# Mutations in an antibody Fv modelled against a 2Fe-2S cluster binding protein

The target was a 2Fe-2S iron-sulfur cluster binding domain-containing protein from a Gammaproteobacteria bacterium.

Target sequence: MAETIHHVTVLPSGESFACTAQQSVLAAAHEANILISYSCRSGQCGSCMGKLLLGEIQYPAGLPDAISTAQAEAGYVLFCSAFATSDLTIELIEPEFAQD

Starting Fv (VH and VL, each numbered sequentially): VH: EVQLVESGGGVVQPGRSLRLSCAASGFDLELEDMHWVRQAPGKGPEWVAVIFTRISYAHSADSVKGRFTISRDNSFNTLYLQMNSLGPEDTAVYYCARLSAGYIRGKLTSLFPFWGQGTLVTVSS VL: QSVLTQPPSVSGAPGQRVTISCTGSSSNIGGGYSVHWYQQLPGRAPKLLIFDNNERPSGVPDRFSGSKSGTSASLAITGLQTEDEAYYYCQSVDPSLFAWVFGGGTKVTVL

A model of the two together, with the target as the first chain:
């Protein structure tokens, strides 16, 4: 069975990378040498948060602890827990500790 | 209660400019992705432009690219559409619309649950 | 031309079932993107009717249902009522266009 591959585009840079349905967006970005911040990789800390501009994702284990339903409804996503179900356009949000 | 009220429509000659406004209430416009969607008479809706929250990034449909600019003034909780070089093909009711994500059964998708009443723009010579 | 294709009209008698198709392509519906449906009464803005293919917002009767398969989606109205006479639009996304895309609309006529 052919593996479904989605394309993820990062704005404003325009960089892009491939993401399979079997890996998190964070994992795919790191395979492509595109830096997404992280700390716990489990959805508990919020360091991998960004914004979904276009497309669809799922959380196989449900909504992560570090993101509220209101944040999810506003389009925020924890990329360490999120899996693409379509091609995505995303915005990376710099974590506060990375802004030094 | 979420309300969106468009204004600034009217009859204009081809080649002219017009600026539409959308006054938002019941939510902070700076926290939501905001869109303009238009509907020509007898036709389905056509997405026109979006302005995203955090990066203030704006993007327009190919049919209006270079001519229309979406912007906002968070102090007045108001969304704008600057429309330049108008032609007859731009005749439509213009709606501002708020994008919201639907989250259900672990899946997040985007839809338009909030629309204004619309403002009519007629381009005729 | 609308990116998503709908029949211009369908009709049925009260109590009957009608369906409205929405046909896209591999770059939108066929790429796994959800379909949403809006109802538009004359002189009004579109109102969300079905989201995420088959989910009903609060207040939408269960006689409205949706489905998606392949590059197409369908809205079904069972037990058709006179107040269902309206225009219905499907909506999805198309990343190849970096756009939100709509169907051209279907007028439902109650006979």
């Amino acid at each position: 069975m052919a593996e479904t591959i989605h394309h993820v585009t990062v704005l404003p840079s325009g960089e892009s990378f491939a993401c399979t349905a079997q890996q998190s967006v964070l994992a795919a970005a790191h395979e492509a040498n595109i830096l997404i911040s992280y700390s716990c990789r489990s959805g508990q800390c919020g360091s991998c948060m960004g914004k979904l501009l276009l497309g669809e994702i799922q959380y196989p284990a449900g909504l992560p602890d570090a993101i509220s339903t209101a944040q999810a409804e506003a389009g925020y996503v924890l990329f360490c827990s999120a899996f693409a179900t379509s091609d995505l356009t995303i915005e990376l949000i710099e974590p506060e500790f990375a802004q030094d | 209660e979420v309300q969106l009220v468009e204004s600034g429509g009217g009859v204009v000659q081809p080649g002219r400019s017009l600026r539409l406004s959308c006054a938002a209430s019941g939510f902070d416009l700076e926290l939501e992705d905001m869109h303009w969607v238009r509907q020509a008479p007898g036709k389905g809706p056509e997405w026109v432009a979006v302005i995203f929250t955090r990066i203030s990034y704006a993007h327009s449909a190919d049919s209006v690219k270079g001519r229309f600019t979406i912007s906002r003034d968070n102090s007045f909780n108001t969304l704008y559409l600057q429309m330049n070089s108008l032609g007859p093909e731009d005749t439509a009711v213009y709606y501002c619309a708020r994008l919201s994500a639907g989250y259900i059964r672990g899946k997040l998708t985007s839809l338009f649950p909030f629309w204004g009443q619309g403002t009519l723009v007629t381009v005729s010579s | 031309q609308s990116v998503l294709t709908q029949p211009p009209s369908v009709s049925g008698a009260p109590g009957q079932r009608v369906t409205i198709s929405c046909t896209g392509s591999s770059s939108n519906i066929g790429g796994g993107y959800s379909v949403h449906w809006y109802q538009q009464l004359p002189g009004r803005a579109p109102k969300l009717l079905i989201f995420d293919n088959n989910e009903r917002p609060s207040g939408v009767p269960d006689r409205f249902s949706g489905s998606k398969s392949g590059t197409s989606a369908s809205l079904a109205i069972t037990g058709l009522q006179t107040e269902d006479e309206a225009y219905y639009y499907c909506q999805s996304v198309d990343p190849s266009l970096f756009a939100w895309v709509f169907g051209g609309g279907t007028k439902v006529t109650v006979l």

All structures and binding changes were computational predictions, not measurements.

## Candidate 1: VH T109K and VL S34H

With VH T109K and VL S34H, predicted binding deteriorated. Both original residues had engaged target E56, VH T109 by packing and VL S34 through backbone and side-chain hydrogen bonds. The variant could not be placed reliably, so crowding by the two larger side chains was only a possible cause. The starting design remained the running best.

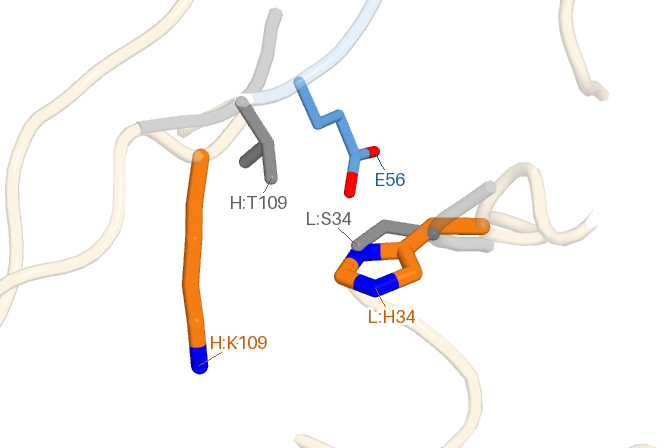
VL S34H and VH T109K near target E56, with old side chains in gray, new ones in orange and target residues in blue. The close-ups each come from a single predicted structure, whose polar contacts are dashed; only those that persist from model to model count as bonds in the text.

## Candidate 2: VH I55L and VL P95F

The model indicated that VH I55L with VL P95F strengthened the interface. VH L55 kept the packing against target E91, while VL F95 lay against target D87 instead of the proline's partner, L54. Nearby, VL Y33 gained target G55, although VH R54 lost target I93 and VH Y103 lost target Y59. Neither mutation could be credited alone, and both were carried forward.

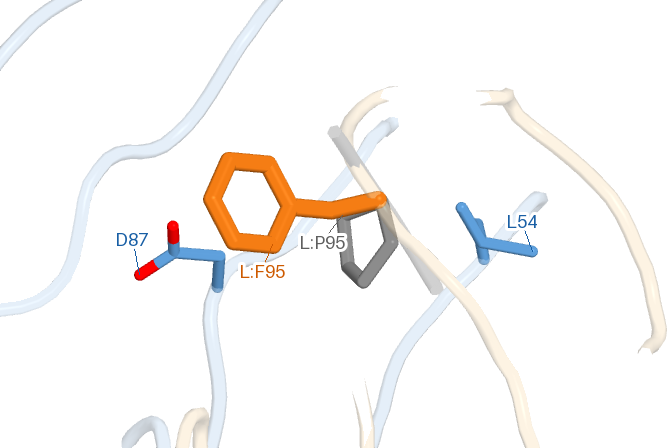
VL P95F with target L54 and D87.

## Candidate 3: VH T53V

In silico, VH T53V left affinity about the same. Replacing the hydroxyl with a methyl group reduced hydrogen bonds with target K51 and Y76 to glancing contacts, while VH R54 regained target I93. Those bonds apparently contributed little net stability. The mutation was not kept.

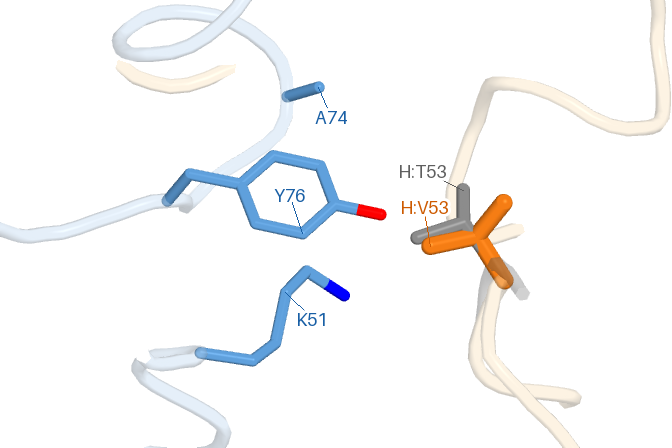
VH T53V with target K51, A74 and Y76.

## Candidate 4: VH K107S and VH L108K

Once VH K107S and L108K were made, the modelled interaction was undermined. Serine gave up the salt bridge to target E56. VH L108 had paired with the backbone of target I57 and packed against I57 and A72, whereas lysine lay against target L52 and G75. VH Y103 also lost its hold on target L63, suggesting a wider disturbance of CDR-H3. Both mutations were dropped.

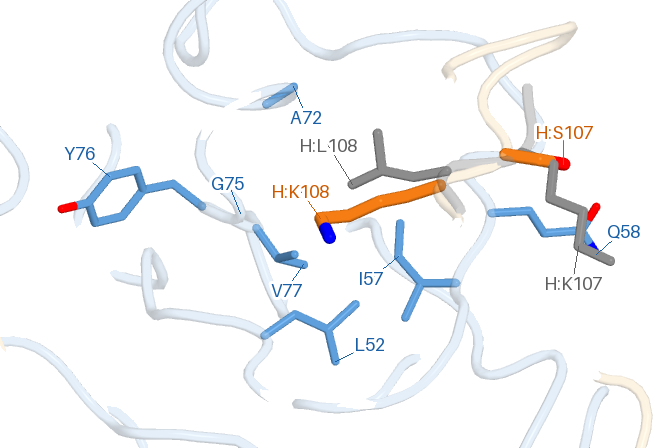
VH L108K and K107S with target L52, I57, Q58, A72, G75, Y76 and V77.

## Candidate 5: VH T109V and VL G31A

Computed binding strength with VH T109V and VL G31A seemed level with the running best. Valine, similar in shape to threonine, preserved the packing against target E56. VL G31 had skimmed target T85, S86 and D87, and alanine only brushed S86. Neither mutation was retained.

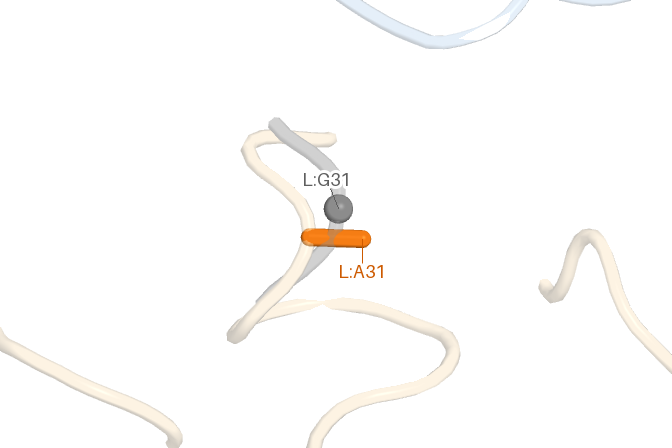
VL G31A, with no target residue near enough to be drawn.

## Candidate 6: VH L31I and VH Y57H

The pair VH L31I and Y57H matched the running best in predicted binding. VH position 31 remained marginal to target A74. Histidine exchanged the tyrosine's packing on target L11 for faint contacts with L11, L53 and E91, and VL F95 lost target D87. Those packing contacts seemed dispensable here, and the running best was unchanged.

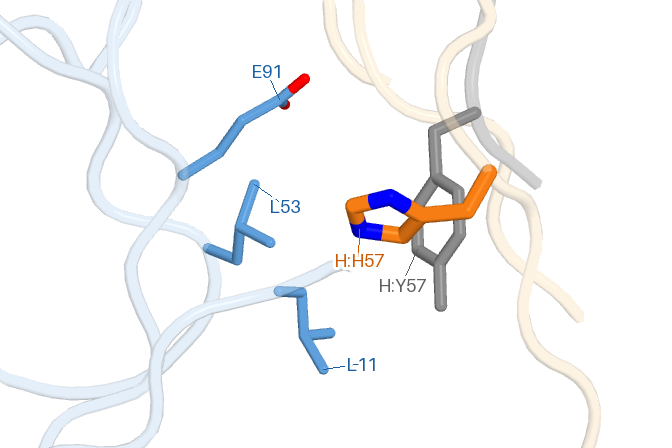
VH Y57H with target L11, L53 and E91.

## Candidate 7: VL F98I

For the VL F98I variant, binding was predicted to deteriorate. The phenylalanine had covered target L11 and L54, but isoleucine scarcely reached L54. As the only mutation, it suggested that this hydrophobic patch needed the reach and broad face of the ring. VL F98 was kept.

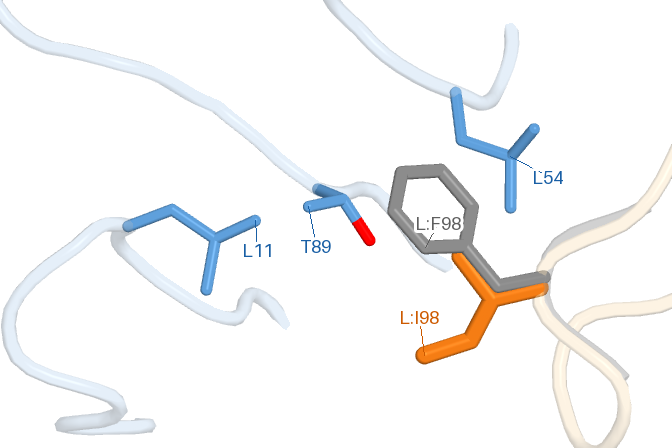
VL F98I with target L11, L54 and T89.

## Candidate 8: VH Y57F and VL G31M

According to the model, VH Y57F with VL G31M weakened the interface. Phenylalanine still rested on target L11, methionine turned a marginal contact into packing against target D87, and VH R54 gained target I93. The contacts did not explain the decline, and the pair was discarded.

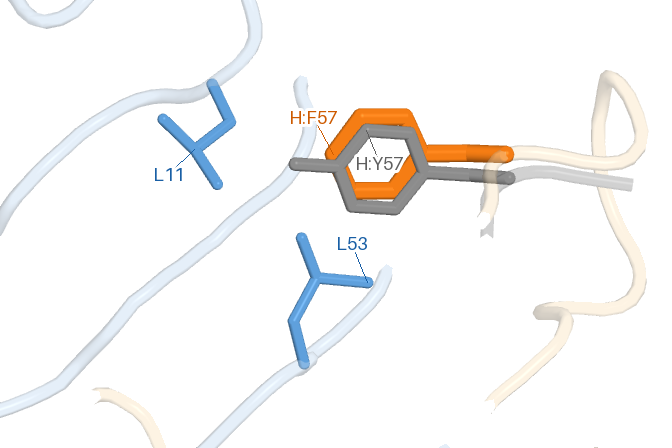
VH Y57F with target L11 and L53.

## Candidate 9: VH F52M and VH T109K

In silico, VH F52M with T109K lowered affinity sharply. VH F52 had packed against target L53 and VH T109 against target E56, but the variant had no dependable binding geometry. T109K had now appeared in two unfavorable pairs, hinting that lysine fitted poorly despite the nearby acid, although it was not tested alone. Neither mutation was kept.

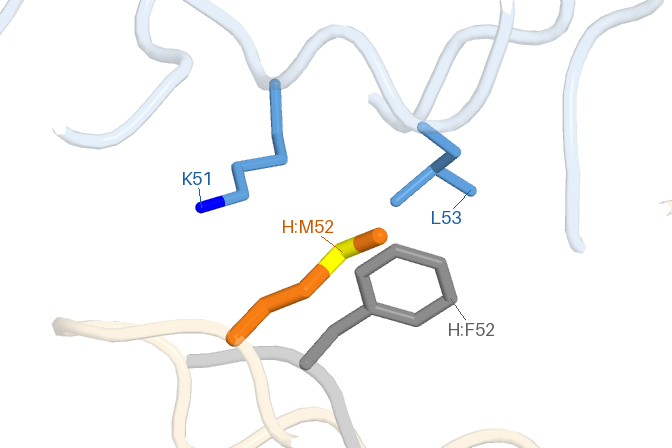
VH F52M with target K51 and L53.

## Candidate 10: VH D33M and VH Y103K

Once VH D33M and Y103K were introduced, the predicted interaction was severely undermined. Methionine removed the charge that had paired with target K51, and lysine replaced a tyrosine that had packed against target L63 and hydrogen-bonded to its backbone. Either loss could have mattered, but the new complex was too uncertain to interpret. The running best stood.

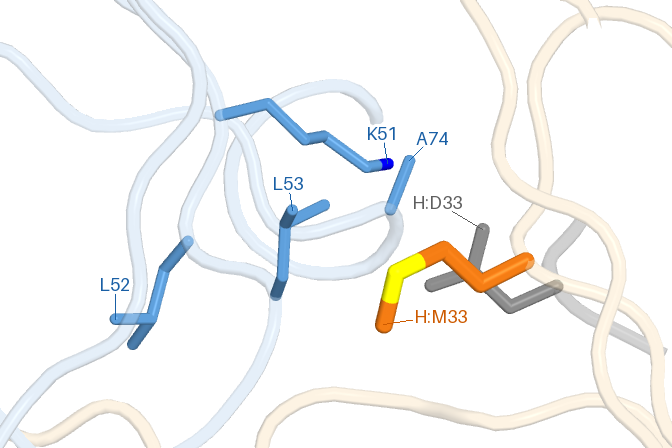
VH D33M with target K51, L52, L53 and A74.

## Candidate 11: VH G106N and VH K107R

Modelled binding strength with VH G106N and K107R seemed higher than for the running best. Asparagine retained the backbone hydrogen bond with target Y59. Arginine kept the salt bridge to target E56 and added a hydrogen bond to target T85, plausibly because its guanidinium group can serve several partners. VH R54 also gained a salt bridge to target E91 and shifted its packing from target Y76 to I93. Both mutations were carried forward, their separate effects unresolved.

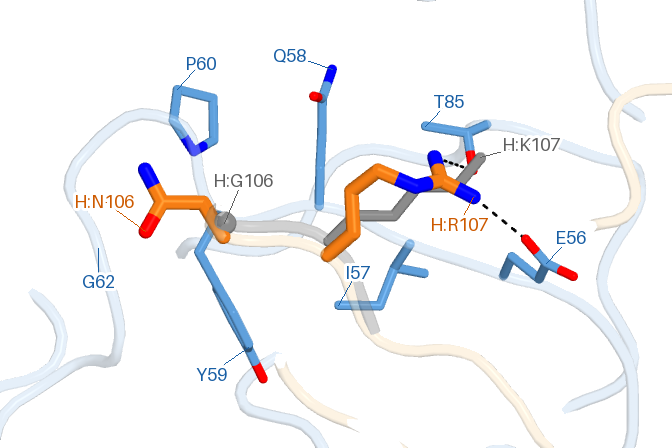
VH K107R and G106N with target E56, I57, Q58, Y59, P60, G62 and T85.

## Candidate 12: VH T53A and VL Y33L

The combination of VH T53A and VL Y33L equalled the running best in computed binding. Alanine lost the hydrogen bonds to target K51 and Y76. Leucine lost the tyrosine's bond to the target D87 backbone, but kept packing on G55 and S86 and added E56. VH R54 lost its salt bridge to target E91 and its contact with I93, while VL F98 gained target L11. New packing may have offset the polar losses. The pair was not adopted.

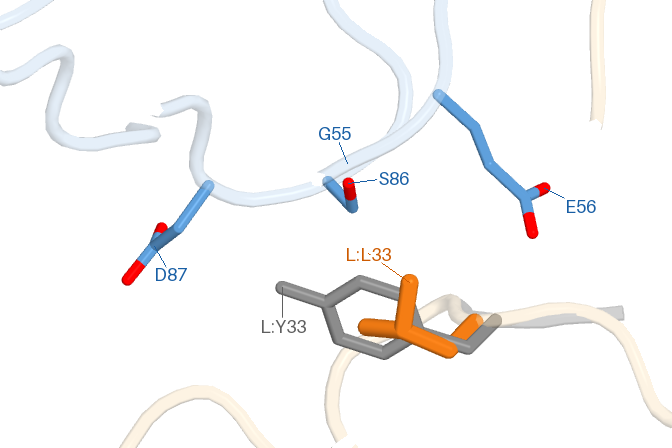
VL Y33L with target G55, E56, S86 and D87.

## Candidate 13: VH L108H and VL V93I

With VH L108H and VL V93I, binding was expected to worsen. Histidine kept the backbone bond and packing with target I57 but lost target A72. VL I93 still met target L54, and VH T109 gained a hydrogen bond to target E56. Together with candidate 4, this suggested that polar side chains suited VH position 108 poorly, though neither candidate isolated it. Both mutations were set aside.

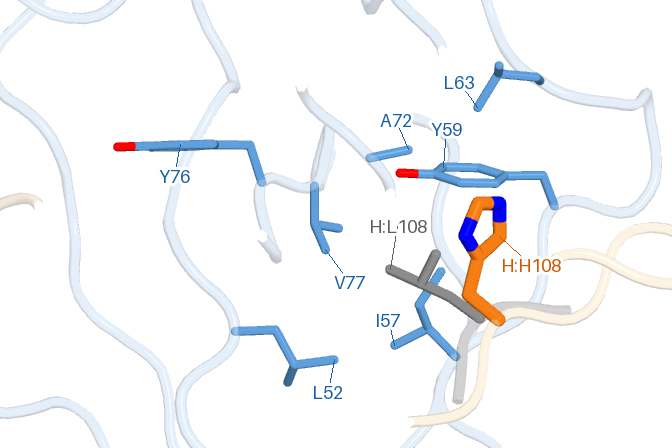
VH L108H with target L52, I57, Y59, L63, A72, Y76 and V77.

## Candidate 14: VH F52E and VL S34Y

The model indicated that VH F52E with VL S34Y greatly weakened the interface. Glutamate put a charge where a ring had covered hydrophobic target L53, and tyrosine added bulk where serine had hydrogen-bonded to target E56. Both were plausible liabilities, but no trustworthy arrangement emerged to confirm either. The pair was dropped.

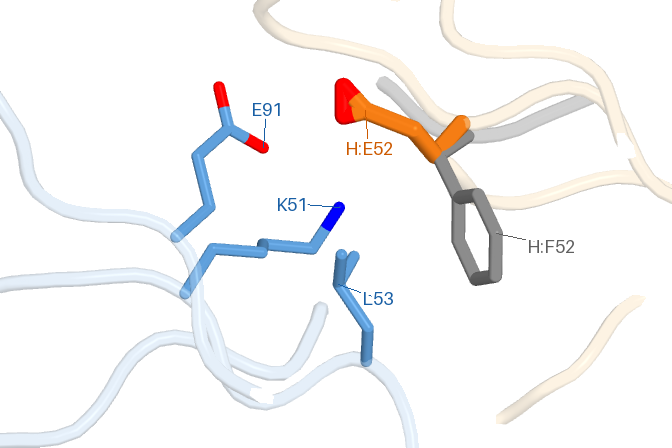
VH F52E with target K51, L53 and E91.

## Candidate 15: VH R107L and VH T109D

In silico, VH R107L with T109D reduced affinity by a large margin. Leucine lost the arginine's bonds to target E56 and T85 and lay against target L63 instead. Aspartate left target E56 and only grazed E73. Removing a positive charge and adding a negative one beside target E56 probably displaced the loop. Neither mutation was retained.

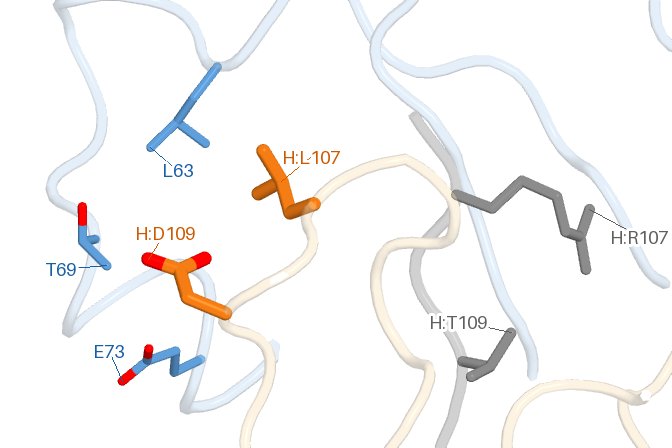
VH R107L and T109D with target L63, T69 and E73, the old binder superimposed on the new pose.

## Candidate 16: VH S100N and VH A101R

After VH S100N and A101R, the modelled interaction was preserved at about the level of the running best. VH position 100 stayed peripheral to target E73. Arginine kept the alanine's backbone bond and packing with E73, adding a hydrogen bond to the target L52 backbone and packing on G75. However, it also approached target K51, whose like charge may have cancelled those gains. The pair was not kept.

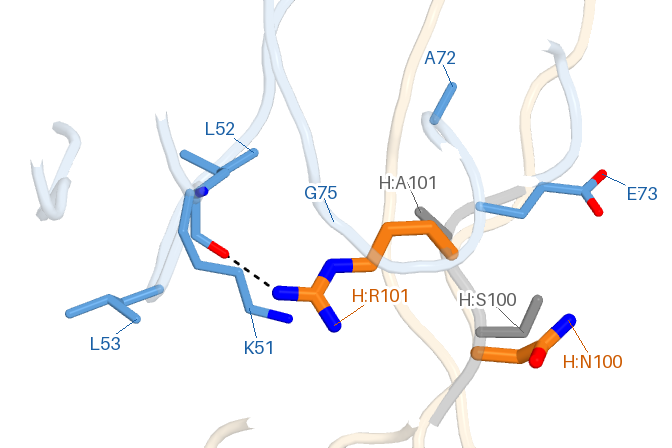
VH A101R and S100N with target K51, L52, L53, A72, E73 and G75.

## Candidate 17: VH S110L

Predicted binding strength for VH S110L seemed higher than for the running best. Serine had made no consistent contact, whereas leucine reached target L52 and L53, probably burying hydrophobic surface that had gone unused. VH R54 also gained packing on target Y76 and VL Y33 on target L54, while VH T53 lost its hydrogen bond to target Y76. The mutation was carried forward.

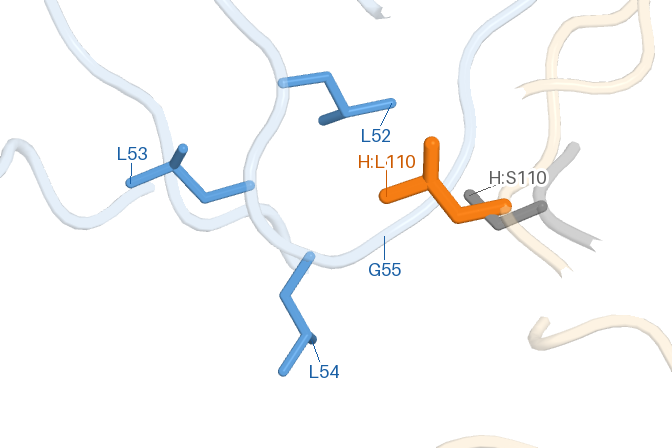
VH S110L with target L52, L53, L54 and G55.

## Candidate 18: VH T53S and VH Y103R

The pair VH T53S and Y103R matched the running best in modelled binding. Serine hydrogen-bonded to target Y76, where threonine had only brushed K51. Arginine lost the tyrosine's contacts with target Y59 and L63 and found no stable partner. Adjustments elsewhere may have compensated: VH I104 gained target A72 and E73, and VL D52 no longer sat near the like charge of target E56. VH L110 also traded target L52 for G75, and VL Y33 lost target L54. Neither mutation was adopted.

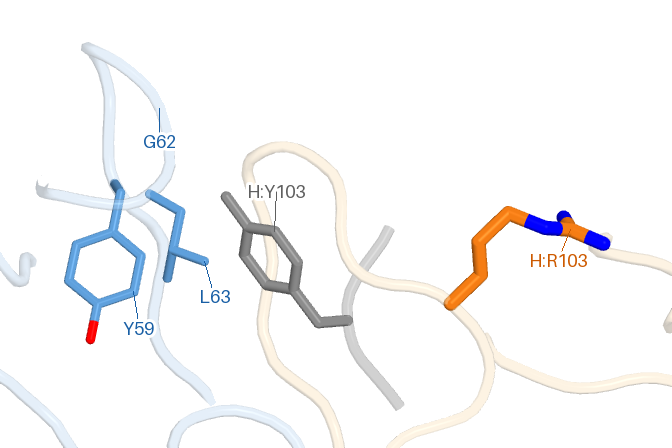
VH Y103R with target Y59, G62 and L63.

## Combined mutations: VH I55L, G106N, K107R and S110L with VL P95F

Candidate 17 was the overall best. Its predicted binding was far better than that of the starting design, and its interface was modelled with moderate confidence.

Final Fv: VH: EVQLVESGGGVVQPGRSLRLSCAASGFDLELEDMHWVRQAPGKGPEWVAVIFTRLSYAHSADSVKGRFTISRDNSFNTLYLQMNSLGPEDTAVYYCARLSAGYIRNRLTLLFPFWGQGTLVTVSS VL: QSVLTQPPSVSGAPGQRVTISCTGSSSNIGGGYSVHWYQQLPGRAPKLLIFDNNERPSGVPDRFSGSKSGTSASLAITGLQTEDEAYYYCQSVDFSLFAWVFGGGTKVTVL

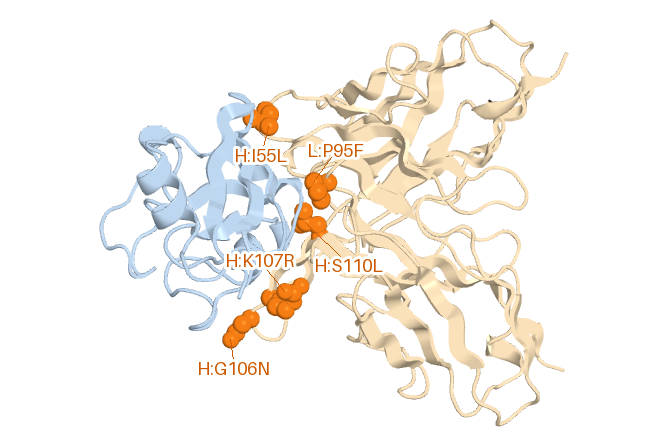
The whole final complex, with the target in pale blue, the binder in pale orange and side chains that differ from the start as orange spheres.

The predictions favored hydrophobic cover for target L11 and L52 to L54, supplied by aromatic VH F52, VL F98 and VL W100 and aliphatic VH L55, VH L110 and VL V93. Single mutations directly supported leucine at VH 110 and phenylalanine at VL 98, whereas most other preferences were inferred from pairs or contacts.

Around target E56, the predictions favored a positive residue at VH 107, best seen with arginine alongside VH N106, and compact, uncharged residues at VH 109 and VL 34. They also favored an acid at VH 33 opposite target K51 and leucine at VH 108 against target I57 and A72. Backbone bonds from VH 101, 106 and 108 tied CDR-H3 to target E73, Y59 and I57, respectively, while VH 53 tolerated several small side chains.

The changes to avoid, by these predictions, were losing the ring at VL 98 or VH 52, placing polar residues at VH 108, adding bulk at VL 34, putting either charge at VH 109, and removing the salt bridges to target K51 and E56.